The target was an MmcQ/YjbR family DNA-binding protein from Rhodococcus. The site addressed on it was largely helical, with a few loop residues, and was rich in aspartate and glutamate, among which lay some arginines and hydrophobic side chains. The binder was a nanobody (VHH). Every structure and outcome described here was computed, and none was measured.

Target sequence: MAHPVRFDDDDALLRRVRELALGFPGAAEKVSHGRPQFFTTKTFAVYGATVKGDHHSSRWARSLQFLPDPDEHDALVGDTRFFVPAYWGPAGWLGLDLTVAEPDWDEVRELIDMSYRRTATRRLVAELDARS

Starting nanobody: QVQLVESGGGLVQAEGSLRLSCLVSGDFNLSSLLGWYRQAPGKQREFVARILSSRSAIYADSVRGRFTISKDNSKKTLYLQMGSLQPEDTAVYYCRLSRRRTYWGQGTQVTVSS

This is the structural model for those sequences.
């Protein structure tokens, strides 16, 4: 029943995502369904994604899954770097393909921040706001 | 307290341009959590644009390529440069800040005549 590992721990993109995600208040990491998940009480980011309709594909293995503001969902999907992942997509999550071009890491941090604010407790979000 | 004050709206002919400003007052610096929304008569408020980084912004499909969002941290002002305006861009435009809770400005009217 264990899922195979779907990431390389030496992946430089993963290491950057991990560094950003673990910088958020109360953030921790676990491996779930073979992928790194970053969470507090709830998951706010996942590294790697399954292709909808082709779960054997490694097309999105180096990607960031995040939960956007629903008001911004369609605008984000209008950018071809973004995609709707399997499993998480029906709940409103999107993925960003980190391999299309050199990632804008300030952009990545903002997307994680957006997802964090929608999943973390008010107390943790208040702690995040106090750091600015 | 946080206050958002929009300005720069007005009447403009189709294909014209306007630049909206949103002045942010209160105890904090500008943040990427600021964006623009609009509401046309009889319609729901809709997303227009938001900054993600110094090099990245997202836009609603209906305005992509015609509108540009930017900010000036020293003036605590968010901008929306609107070009190639069409009658369907007629709306009240709102600046929005979303942190723990959502703050809206009072809006600025943009009217595009054909």
């Amino acid at each position: 029943m264990a899922h195979p590992v779907r990431f390389d721990d030496d992946d430089a993109l993963l290491r950057r995502v991990r560094e950003l995600a673990l910088g958020f208040p109360g953030a921790a990491e676990k491996v779930s369904h073979g992928r790194p998940q970053f969470f507090t009480t709830k998951t706010f980011a996942v590294y790697g994604a399954t292709v909808k309709g082709d779960h054997h594909s490694s097309r999105w293995a180096r990607s960031l899954q995040f939960l956007p503001d629903p008001d911004e969902h369609d605008a984000l999907v209008g950018d071809t770097r973004f995609f709707v992942p399997a499993y998480w997509g029906p709940a409103g999550w999107l993925g960003l393909d980190l391999t299309v071009a050199e990632p804008d890491w300030d952009e990545v941090r903002e997307l994680i921040d957006m997802s964090y604010r929608r999943t973390a407790t008010r107390r943790l979000v208040a702690e995040l706001d106090a750091r600015s | 307290q946080v206050q958002l004050v929009e300005s720069g709206g007005g009447l403009v002919q189709a294909e014209g341009s306007l630049r909206l400003s949103c002045l942010v007052s209160g105890d904090f610096n500008l943040s990427s959590l600021l964006g623009w929304y609009r509401q046309a008569p009889g319609k729901q408020r809709e997303f227009v644009a938001r900054i993600l980084s110094s090099r990245s912004a997202i836009y609603a499909d209906s305005v992509r390529g015609r509108f540009t969002i930017s900010k000036d941290n020293s003036k605590k002002t968010l901008y929306l440069q609107m070009g190639s305006l069409q009658p369907e861009d007629t709306a009240v435009y709102y600046c929005r800040l979303s942190r723990r809770r959502t703050y809206w400005g009072q809006g600025t009217q943009v009217t595009v005549s054909s």

Residues were numbered sequentially along each chain, without an antibody numbering scheme. In the starting model, the binder's CDR2 loop met target Glu72, Asp104 and Glu107, while CDR1 reached Glu110 and Arg117, and CDR3 reached Asp69, Ala126 and Asp129. The binder's framework residues Tyr37 and Phe47 lay against the target helix bearing Asp71. Each step applied several substitutions to the best design so far and was judged against it.

## Step 1: Ser56 and Arg99

Changing the binder's Ser56 to His in CDR2 and Arg99 to Tyr in CDR3 was predicted to weaken binding greatly. Ser56 had hydrogen-bonded to target Glu107, and Arg99 had formed a salt bridge with target Asp129, despite lying near the like-charged Arg117. Tyrosine could not supply that charge pairing, but the variant had no reliable binding mode from which to read new contacts. The starting design was kept.

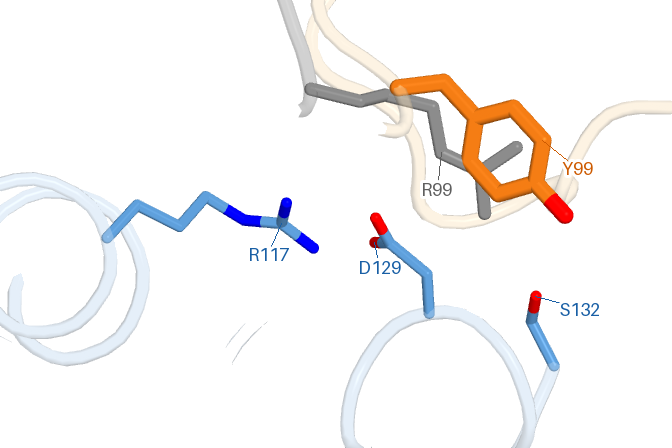
Arg99 to Tyr, overlaid on the earlier pose near target Arg117 and Asp129, with the old side chain gray, the new one orange and target residues blue. These views use one predicted model apiece and draw its polar contacts as dashes; the text goes by what most predictions agree on, which may be fewer bonds.

## Step 2: Arg50, Leu52 and Ser56

Three CDR2 substitutions, Arg50 to His, Leu52 to Phe and Ser56 to Asp, had a strongly negative predicted effect and were discarded. Arg50 had paired with target Glu72, and Leu52 had rested against target Glu107 and Leu111. The variant could not be placed with confidence, although removing a positive charge and adding a negative one plausibly suited this acidic surface poorly.

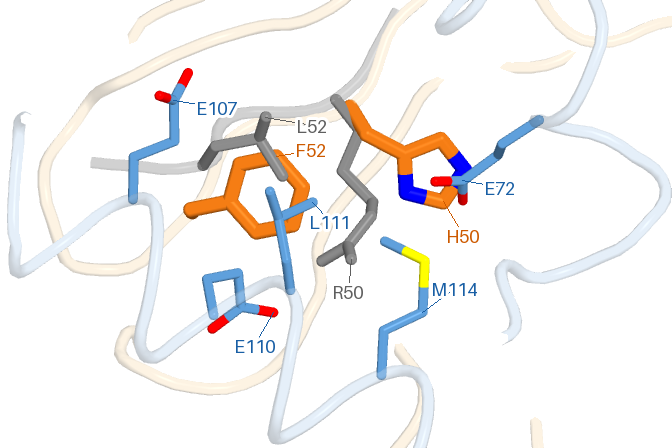
Leu52 to Phe and Arg50 to His, overlaid on the earlier pose near target Glu72, Glu107 and Leu111.

## Step 3: Ser32, Leu52 and Arg55

Ser32 to Tyr in CDR1, with Leu52 to Arg and Arg55 to Trp in CDR2, was predicted to be very harmful. Ser32 had made a hydrogen bond to target Glu110, and Arg55 a salt bridge to target Asp104. Bulky rings may have disrupted both polar contacts, but the modelled complex was too uncertain to show this.

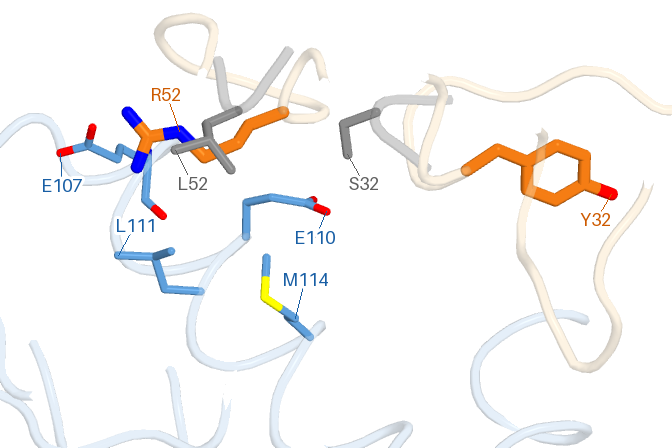
Leu52 to Arg and Ser32 to Tyr, superimposed on the earlier pose beside target Glu107, Glu110 and Leu111.

## Step 4: Ser53 and Tyr59

The variant carrying Ser53 to Arg and Tyr59 to Trp in CDR2 was far inferior by the score. Ser53 had fitted against target Asp106 and Glu107 while hydrogen-bonding to Asp104, whereas Tyr59 had only grazed target Ala75. No dependable arrangement emerged. Arginine matched the local charge, so its size was perhaps the difficulty.

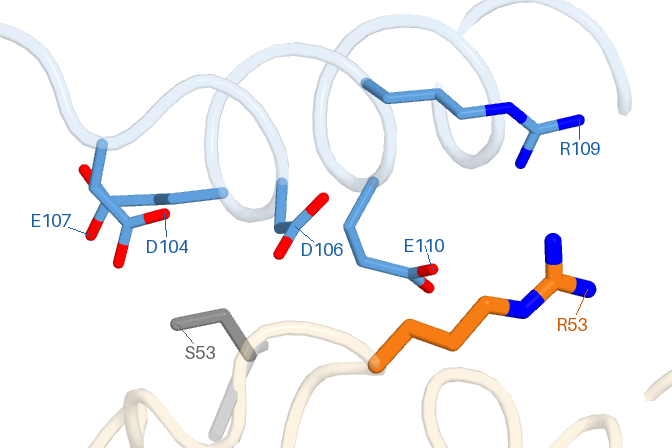
Ser53 to Arg, overlaid on the earlier pose among target Asp104, Asp106 and Glu107.

## Step 5: Arg50, Ser56 and Arg100

Together, Arg50 to Asn and Ser56 to Lys in CDR2 and Arg100 to His in CDR3 were predicted to impair binding severely. The original residues had contacted target Glu72, Glu107 and Ala126, respectively. The new contacts could not be established, but neutral asparagine could not have preserved the salt bridge to Glu72, which was one possible cost.

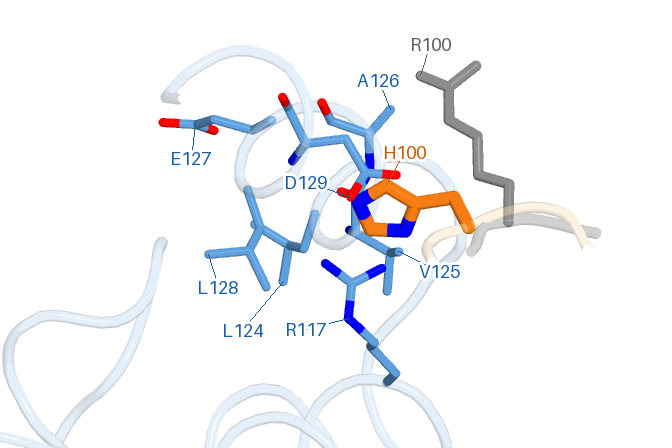
Arg100 to His, superimposed on the earlier pose near target Val125, Ala126 and Asp129.

## Step 6: Ser56 and Tyr59

The predicted effect of Ser56 to Met with Tyr59 to Phe was strongly negative. Met56 lacked the serine's hydrogen bond to target Glu107 and merely brushed Asp79, Arg81 and Glu107. Phe59 remained as marginal to target Ala75 as the tyrosine had been. Nearby, binder Arg55 lost its packing against target Asp104, and binder Ile58 shifted from Glu72 to Ala75. The loss of the small hydroxyl side chain at position 56 seemed the likelier cause.

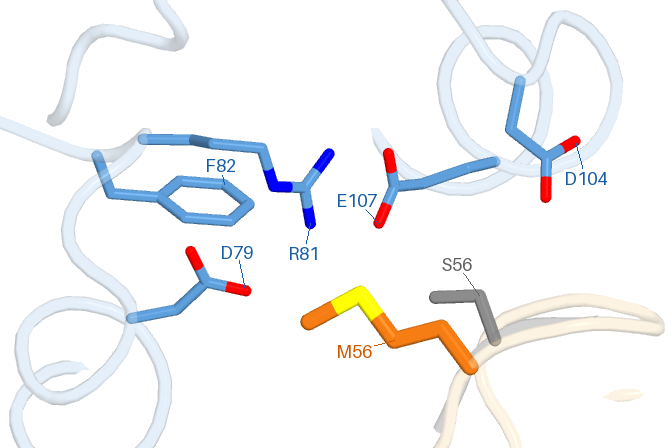
Ser56 to Met, with target Asp79, Arg81 and Glu107.

## Step 7: Ser53 and Arg99

Ser53 to His and Arg99 to Lys were jointly predicted to weaken binding greatly. Lysine retained the charge with which Arg99 had engaged target Asp129, while histidine put a ring where serine had bonded to target Asp104. Crowding at position 53 was a reasonable suspicion, but without a trustworthy model neither substitution could be singled out.

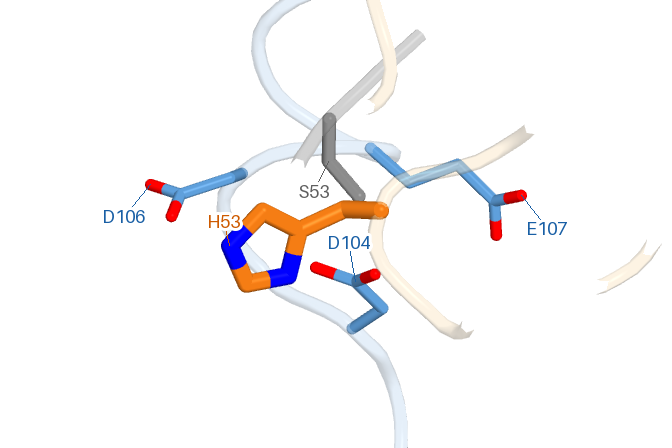
Ser53 to His, beside target Asp104, Asp106 and Glu107.

## Step 8: Arg50, Arg55 and Arg100

Changing Arg50 to His, Arg55 to Asn and Arg100 to Glu was predicted to be very harmful, so the starting sequence remained the best design so far. The first two arginines had formed salt bridges with target Glu72 and Asp104, and the third had lain on target Ala126. The variant's placement was uncertain, but so large a loss of positive charge probably reduced attraction to the acidic site.

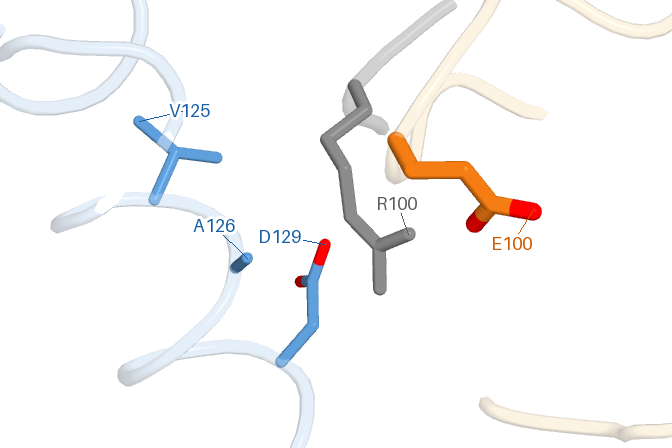
Arg100 to Glu, overlaid on the earlier pose near target Val125, Ala126 and Asp129.

## Step 9: Asn29, Ile58 and Arg100

Asn29 to Leu in CDR1, Ile58 to Leu in CDR2 and Arg100 to Val in CDR3 were together predicted to improve binding, and all three were carried forward. Where arginine had rested only on target Ala126, Val100 covered both Val125 and Ala126, and its backbone hydrogen-bonded to Asp129. A compact hydrophobic residue appeared to suit this nonpolar patch.

Leu58 added target Ala75 to the existing contacts with Glu72 and Leu76, while position 29 made no stable contact before or after. Binder Ser32 and Leu52 lost packing against target Glu110 and Leu111, respectively. The contacts pointed to positions 58 and 100, though neither was tested alone.

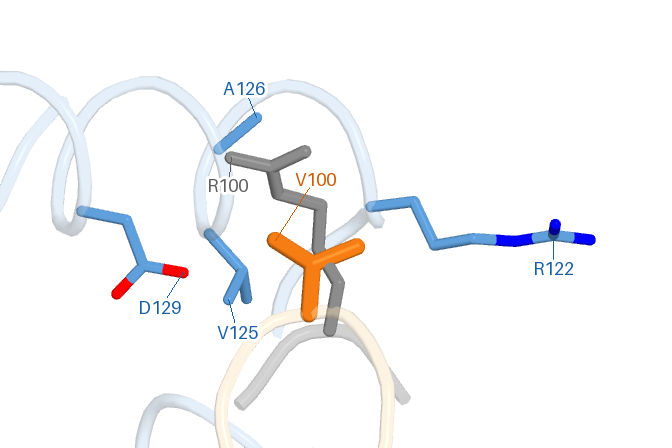
Arg100 to Val, with target Arg122, Val125, Ala126 and Asp129.

## Step 10: Ser98 and Arg101

Two CDR3 substitutions, Ser98 to Val and Arg101 to Asp, were predicted to strengthen binding, and this variant became the best design so far. Arg101 had lacked a steady partner, whereas Asp101 formed a salt bridge with target Arg122. Val98, like the serine, only skimmed target Arg117. In addition, binder Val100 now lay against Arg122, and binder Tyr37 gained a hydrogen bond to target Asp71. The charge reversal offered the clearest explanation, since this part of a mainly acidic site presented a positive residue.

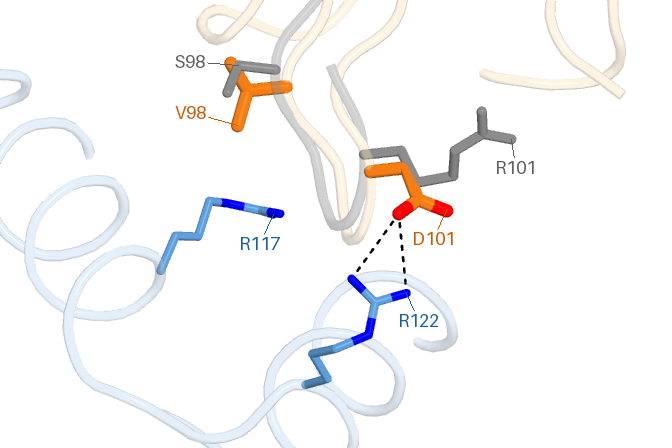
Arg101 to Asp and Ser98 to Val, with target Arg117 and Arg122.

## Step 11: Leu33 and Leu52

Leu33 to Tyr in CDR1 with Leu52 to Arg in CDR2 was far inferior by the score and was not kept. Leu33 had touched only target Arg117, and tyrosine added packing against Asp113 and Met114, with hydrogen bonds to Asp113 and the backbone of Glu110 and Met114. However, position 52 moved from target Glu107 to Glu110, and binder Ser53 lost its hold on Asp104, Asp106 and Glu107. The gains in CDR1 apparently could not repay the disturbance of CDR2.

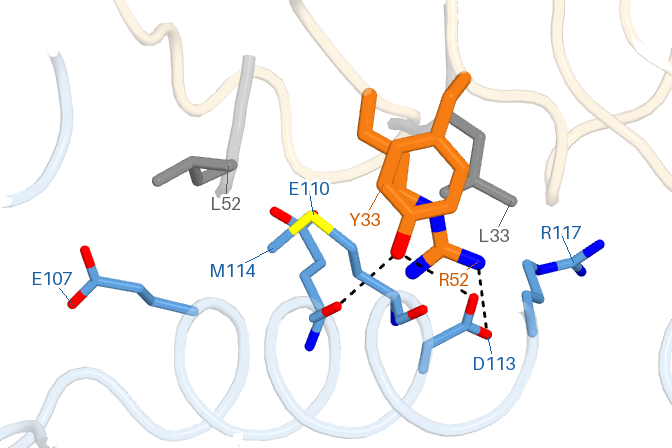
Leu33 to Tyr and Leu52 to Arg, with target Glu107, Glu110, Asp113, Met114 and Arg117.

## Step 12: Ser53 and Ser56

Ser53 to Arg and Ser56 to Lys were predicted to impair binding severely. Both serines had lain against target Glu107. Arg53 instead formed a salt bridge with Glu110, and Lys56 paired with Asp104 and Glu107, but they also approached target Arg117 and Arg81, respectively. Binder Arg50 lost a salt bridge to Glu110 that it made in the best design so far. Repulsion and displaced contacts may have outweighed the new pairings.

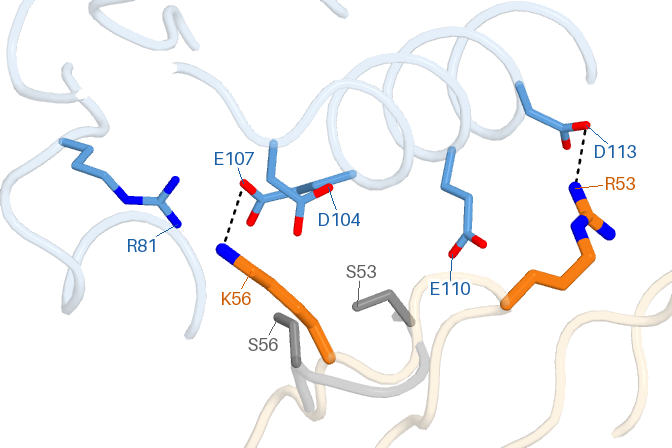
Ser53 to Arg and Ser56 to Lys near target Arg81, Asp104, Glu107 and Glu110, with the old binder overlaid on the new pose.

## Step 13: Arg50 and Arg96

Arg50 to Met in CDR2 and Arg96 to Met in CDR3 had a strongly negative predicted effect. Arg50 had bridged target Glu72 and Glu110, and Arg96 had paired with target Asp69. No convincing complex was obtained. Because methionine kept a long, flexible chain without the charge, the result suggested that at least one of these arginines mattered for its salt bridges.

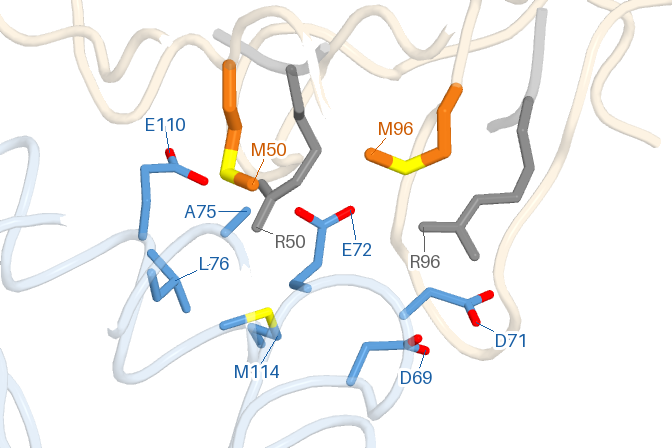
Arg50 to Met and Arg96 to Met, with target Asp69, Glu72 and Glu110.

## Step 14: Ser32, Arg99 and Val100

The combination of Ser32 to Arg, Arg99 to Gly and Val100 to Ser was predicted to be very harmful. Arg32 exchanged the hydrogen bond to target Glu110 for a salt bridge to Asp113, close to the target's positive Arg109 and Arg117. Gly99 gave up the salt bridge to target Asp129. Ser100 kept its backbone bond to Asp129 and its contact with Ala126, but no longer covered Arg122 or Val125. Both the thinner CDR3 interface and repulsion at CDR1 probably contributed.

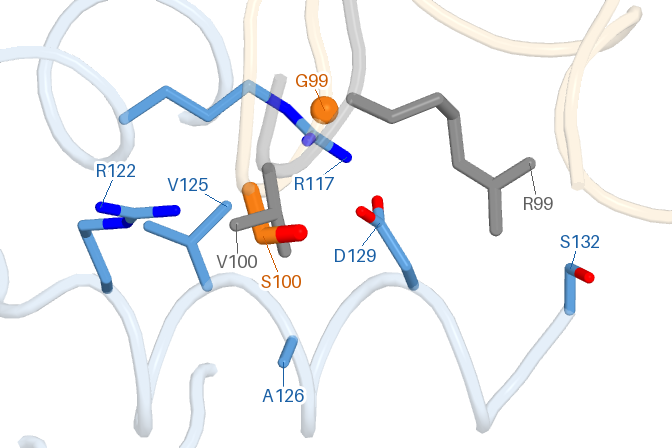
Val100 to Ser and Arg99 to Gly, with target Arg122, Val125, Ala126 and Asp129.

## Step 15: Ser56, Arg96 and Asp101

Ser56 to Met, Arg96 to Ser and Asp101 to Asn were predicted to weaken binding greatly. They removed the hydroxyl that had bonded to target Glu107 and the charges that had paired with target Asp69 and Arg122. The resulting geometry was unresolved, but losing three polar anchors at once was a plausible explanation.

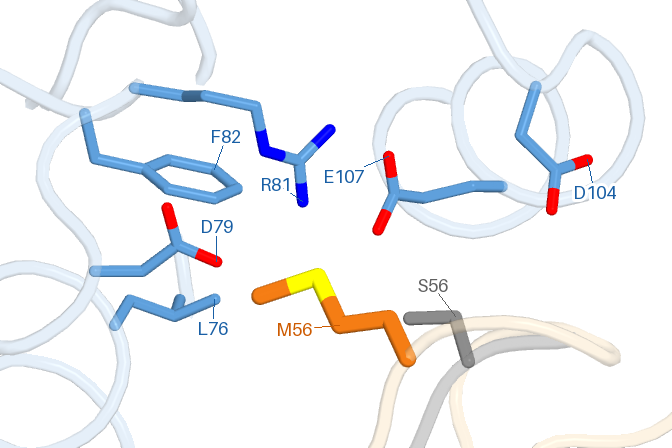
Ser56 to Met, near target Arg81, Asp104 and Glu107.

## Step 16: Leu33 and Ser53

The variant with Leu33 to Phe and Ser53 to Gln was inferior by the score. Phe33 extended the contact with target Arg117 to Glu110, Asp113 and Met114. Gln53, however, traded the serine's contacts with target Asp104, Asp106 and Glu107 for a backbone hydrogen bond to Glu110, and binder Arg50 lost its salt bridge to that residue. As in step 11, a ring at position 33 came with a rearranged CDR2, which may have cost more than the ring supplied.

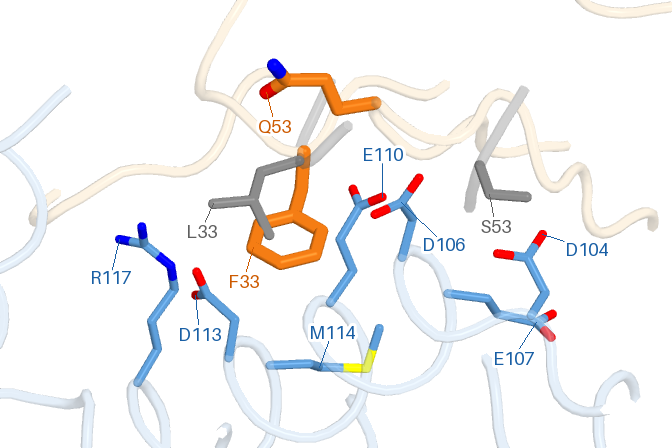
Leu33 to Phe and Ser53 to Gln, with target Asp104, Glu110, Met114 and Arg117.

## Step 17: Leu58 and Asp101

Two conservative substitutions, Leu58 to Val and Asp101 to Glu, were predicted to impair binding. The shorter Val58 still met target Ala75 and Leu76 but no longer reached Glu72. Glu101 preserved the salt bridge with target Arg122, although binder Val100 lost contact with that arginine. Side-chain length therefore seemed to matter at one or both positions.

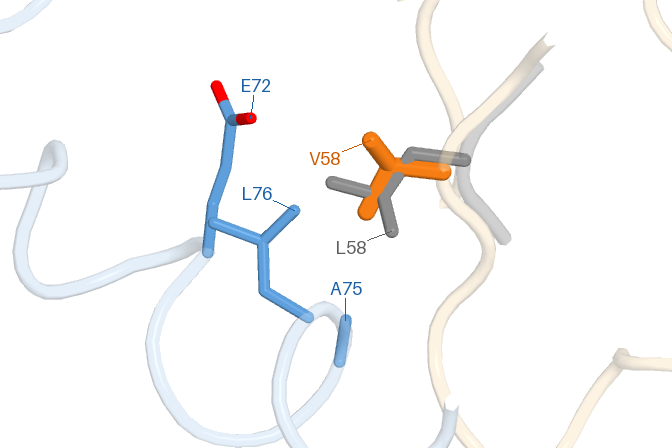
Leu58 to Val, with target Glu72, Ala75 and Leu76.

## Step 18: Leu52, Ser56 and Tyr59

For Leu52 to Ile, Ser56 to Asp and Tyr59 to Trp, the predicted effect was strongly negative. Ile52 kept contact with target Glu107 and added Leu111, and Trp59 still hardly reached target Ala75. Asp56 replaced a hydrogen bond to Glu107 with a neighbouring negative charge, the most evident liability. Binder Tyr37 and Phe47 also lost interactions with target Asp71, and binder Arg50 its pairing with Glu110.

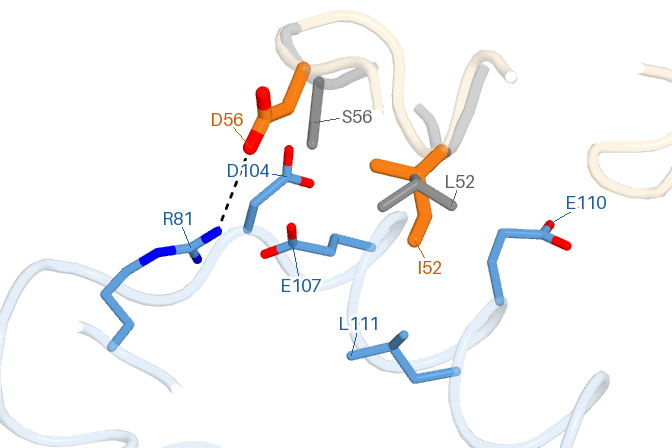
Leu52 to Ile and Ser56 to Asp, with target Glu107, Glu110 and Leu111.

## What the predictions favored

The best design overall came from step 10 and carried Asn29 to Leu, Ile58 to Leu, Ser98 to Val, Arg100 to Val and Arg101 to Asp. It was far superior to the starting nanobody by the score, and its interface was predicted with confidence.

Final nanobody: QVQLVESGGGLVQAEGSLRLSCLVSGDFLLSSLLGWYRQAPGKQREFVARILSSRSALYADSVRGRFTISKDNSKKTLYLQMGSLQPEDTAVYYCRLVRVDTYWGQGTQVTVSS

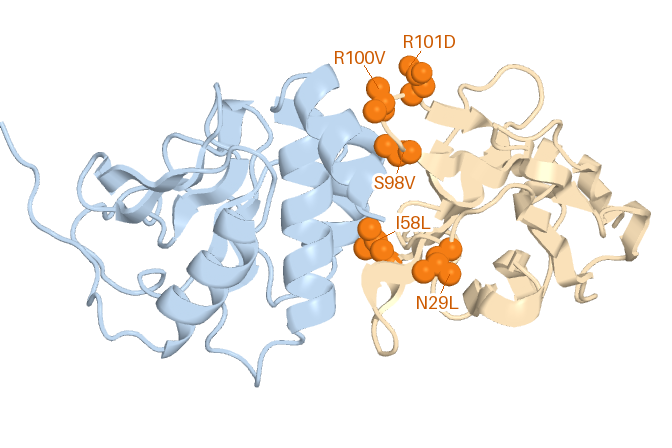
The whole final complex, with the target pale blue, the binder pale orange and the side chains that differ from the start as orange spheres.

The predictions favored charges matched to their local partners: binder Arg50 against target Glu72 and Glu110, Arg55 against Asp104, Arg96 against Asp69, Arg99 against Asp129, and Asp101 against Arg122. They favored small hydrogen-bonding serines at binder positions 32, 53 and 56, facing target Glu110, Asp104 and Glu107. Aliphatic residues suited the packing positions, with binder Leu33 on target Arg117, Leu52 on Glu107, Leu58 across Glu72, Ala75 and Leu76, and Val100 on Val125 and Ala126. The framework's Tyr37 and Phe47, which were never varied, covered the region around target Asp71.

Because substitutions were always made in groups, these preferences remained inferences. Within that limit, the predictions argued against removing the salt-bridging arginines, enlarging or charging the three serines, and gaining new contacts at the expense of the fit between CDR2 and the target's acidic stretch from Asp104 to Glu110.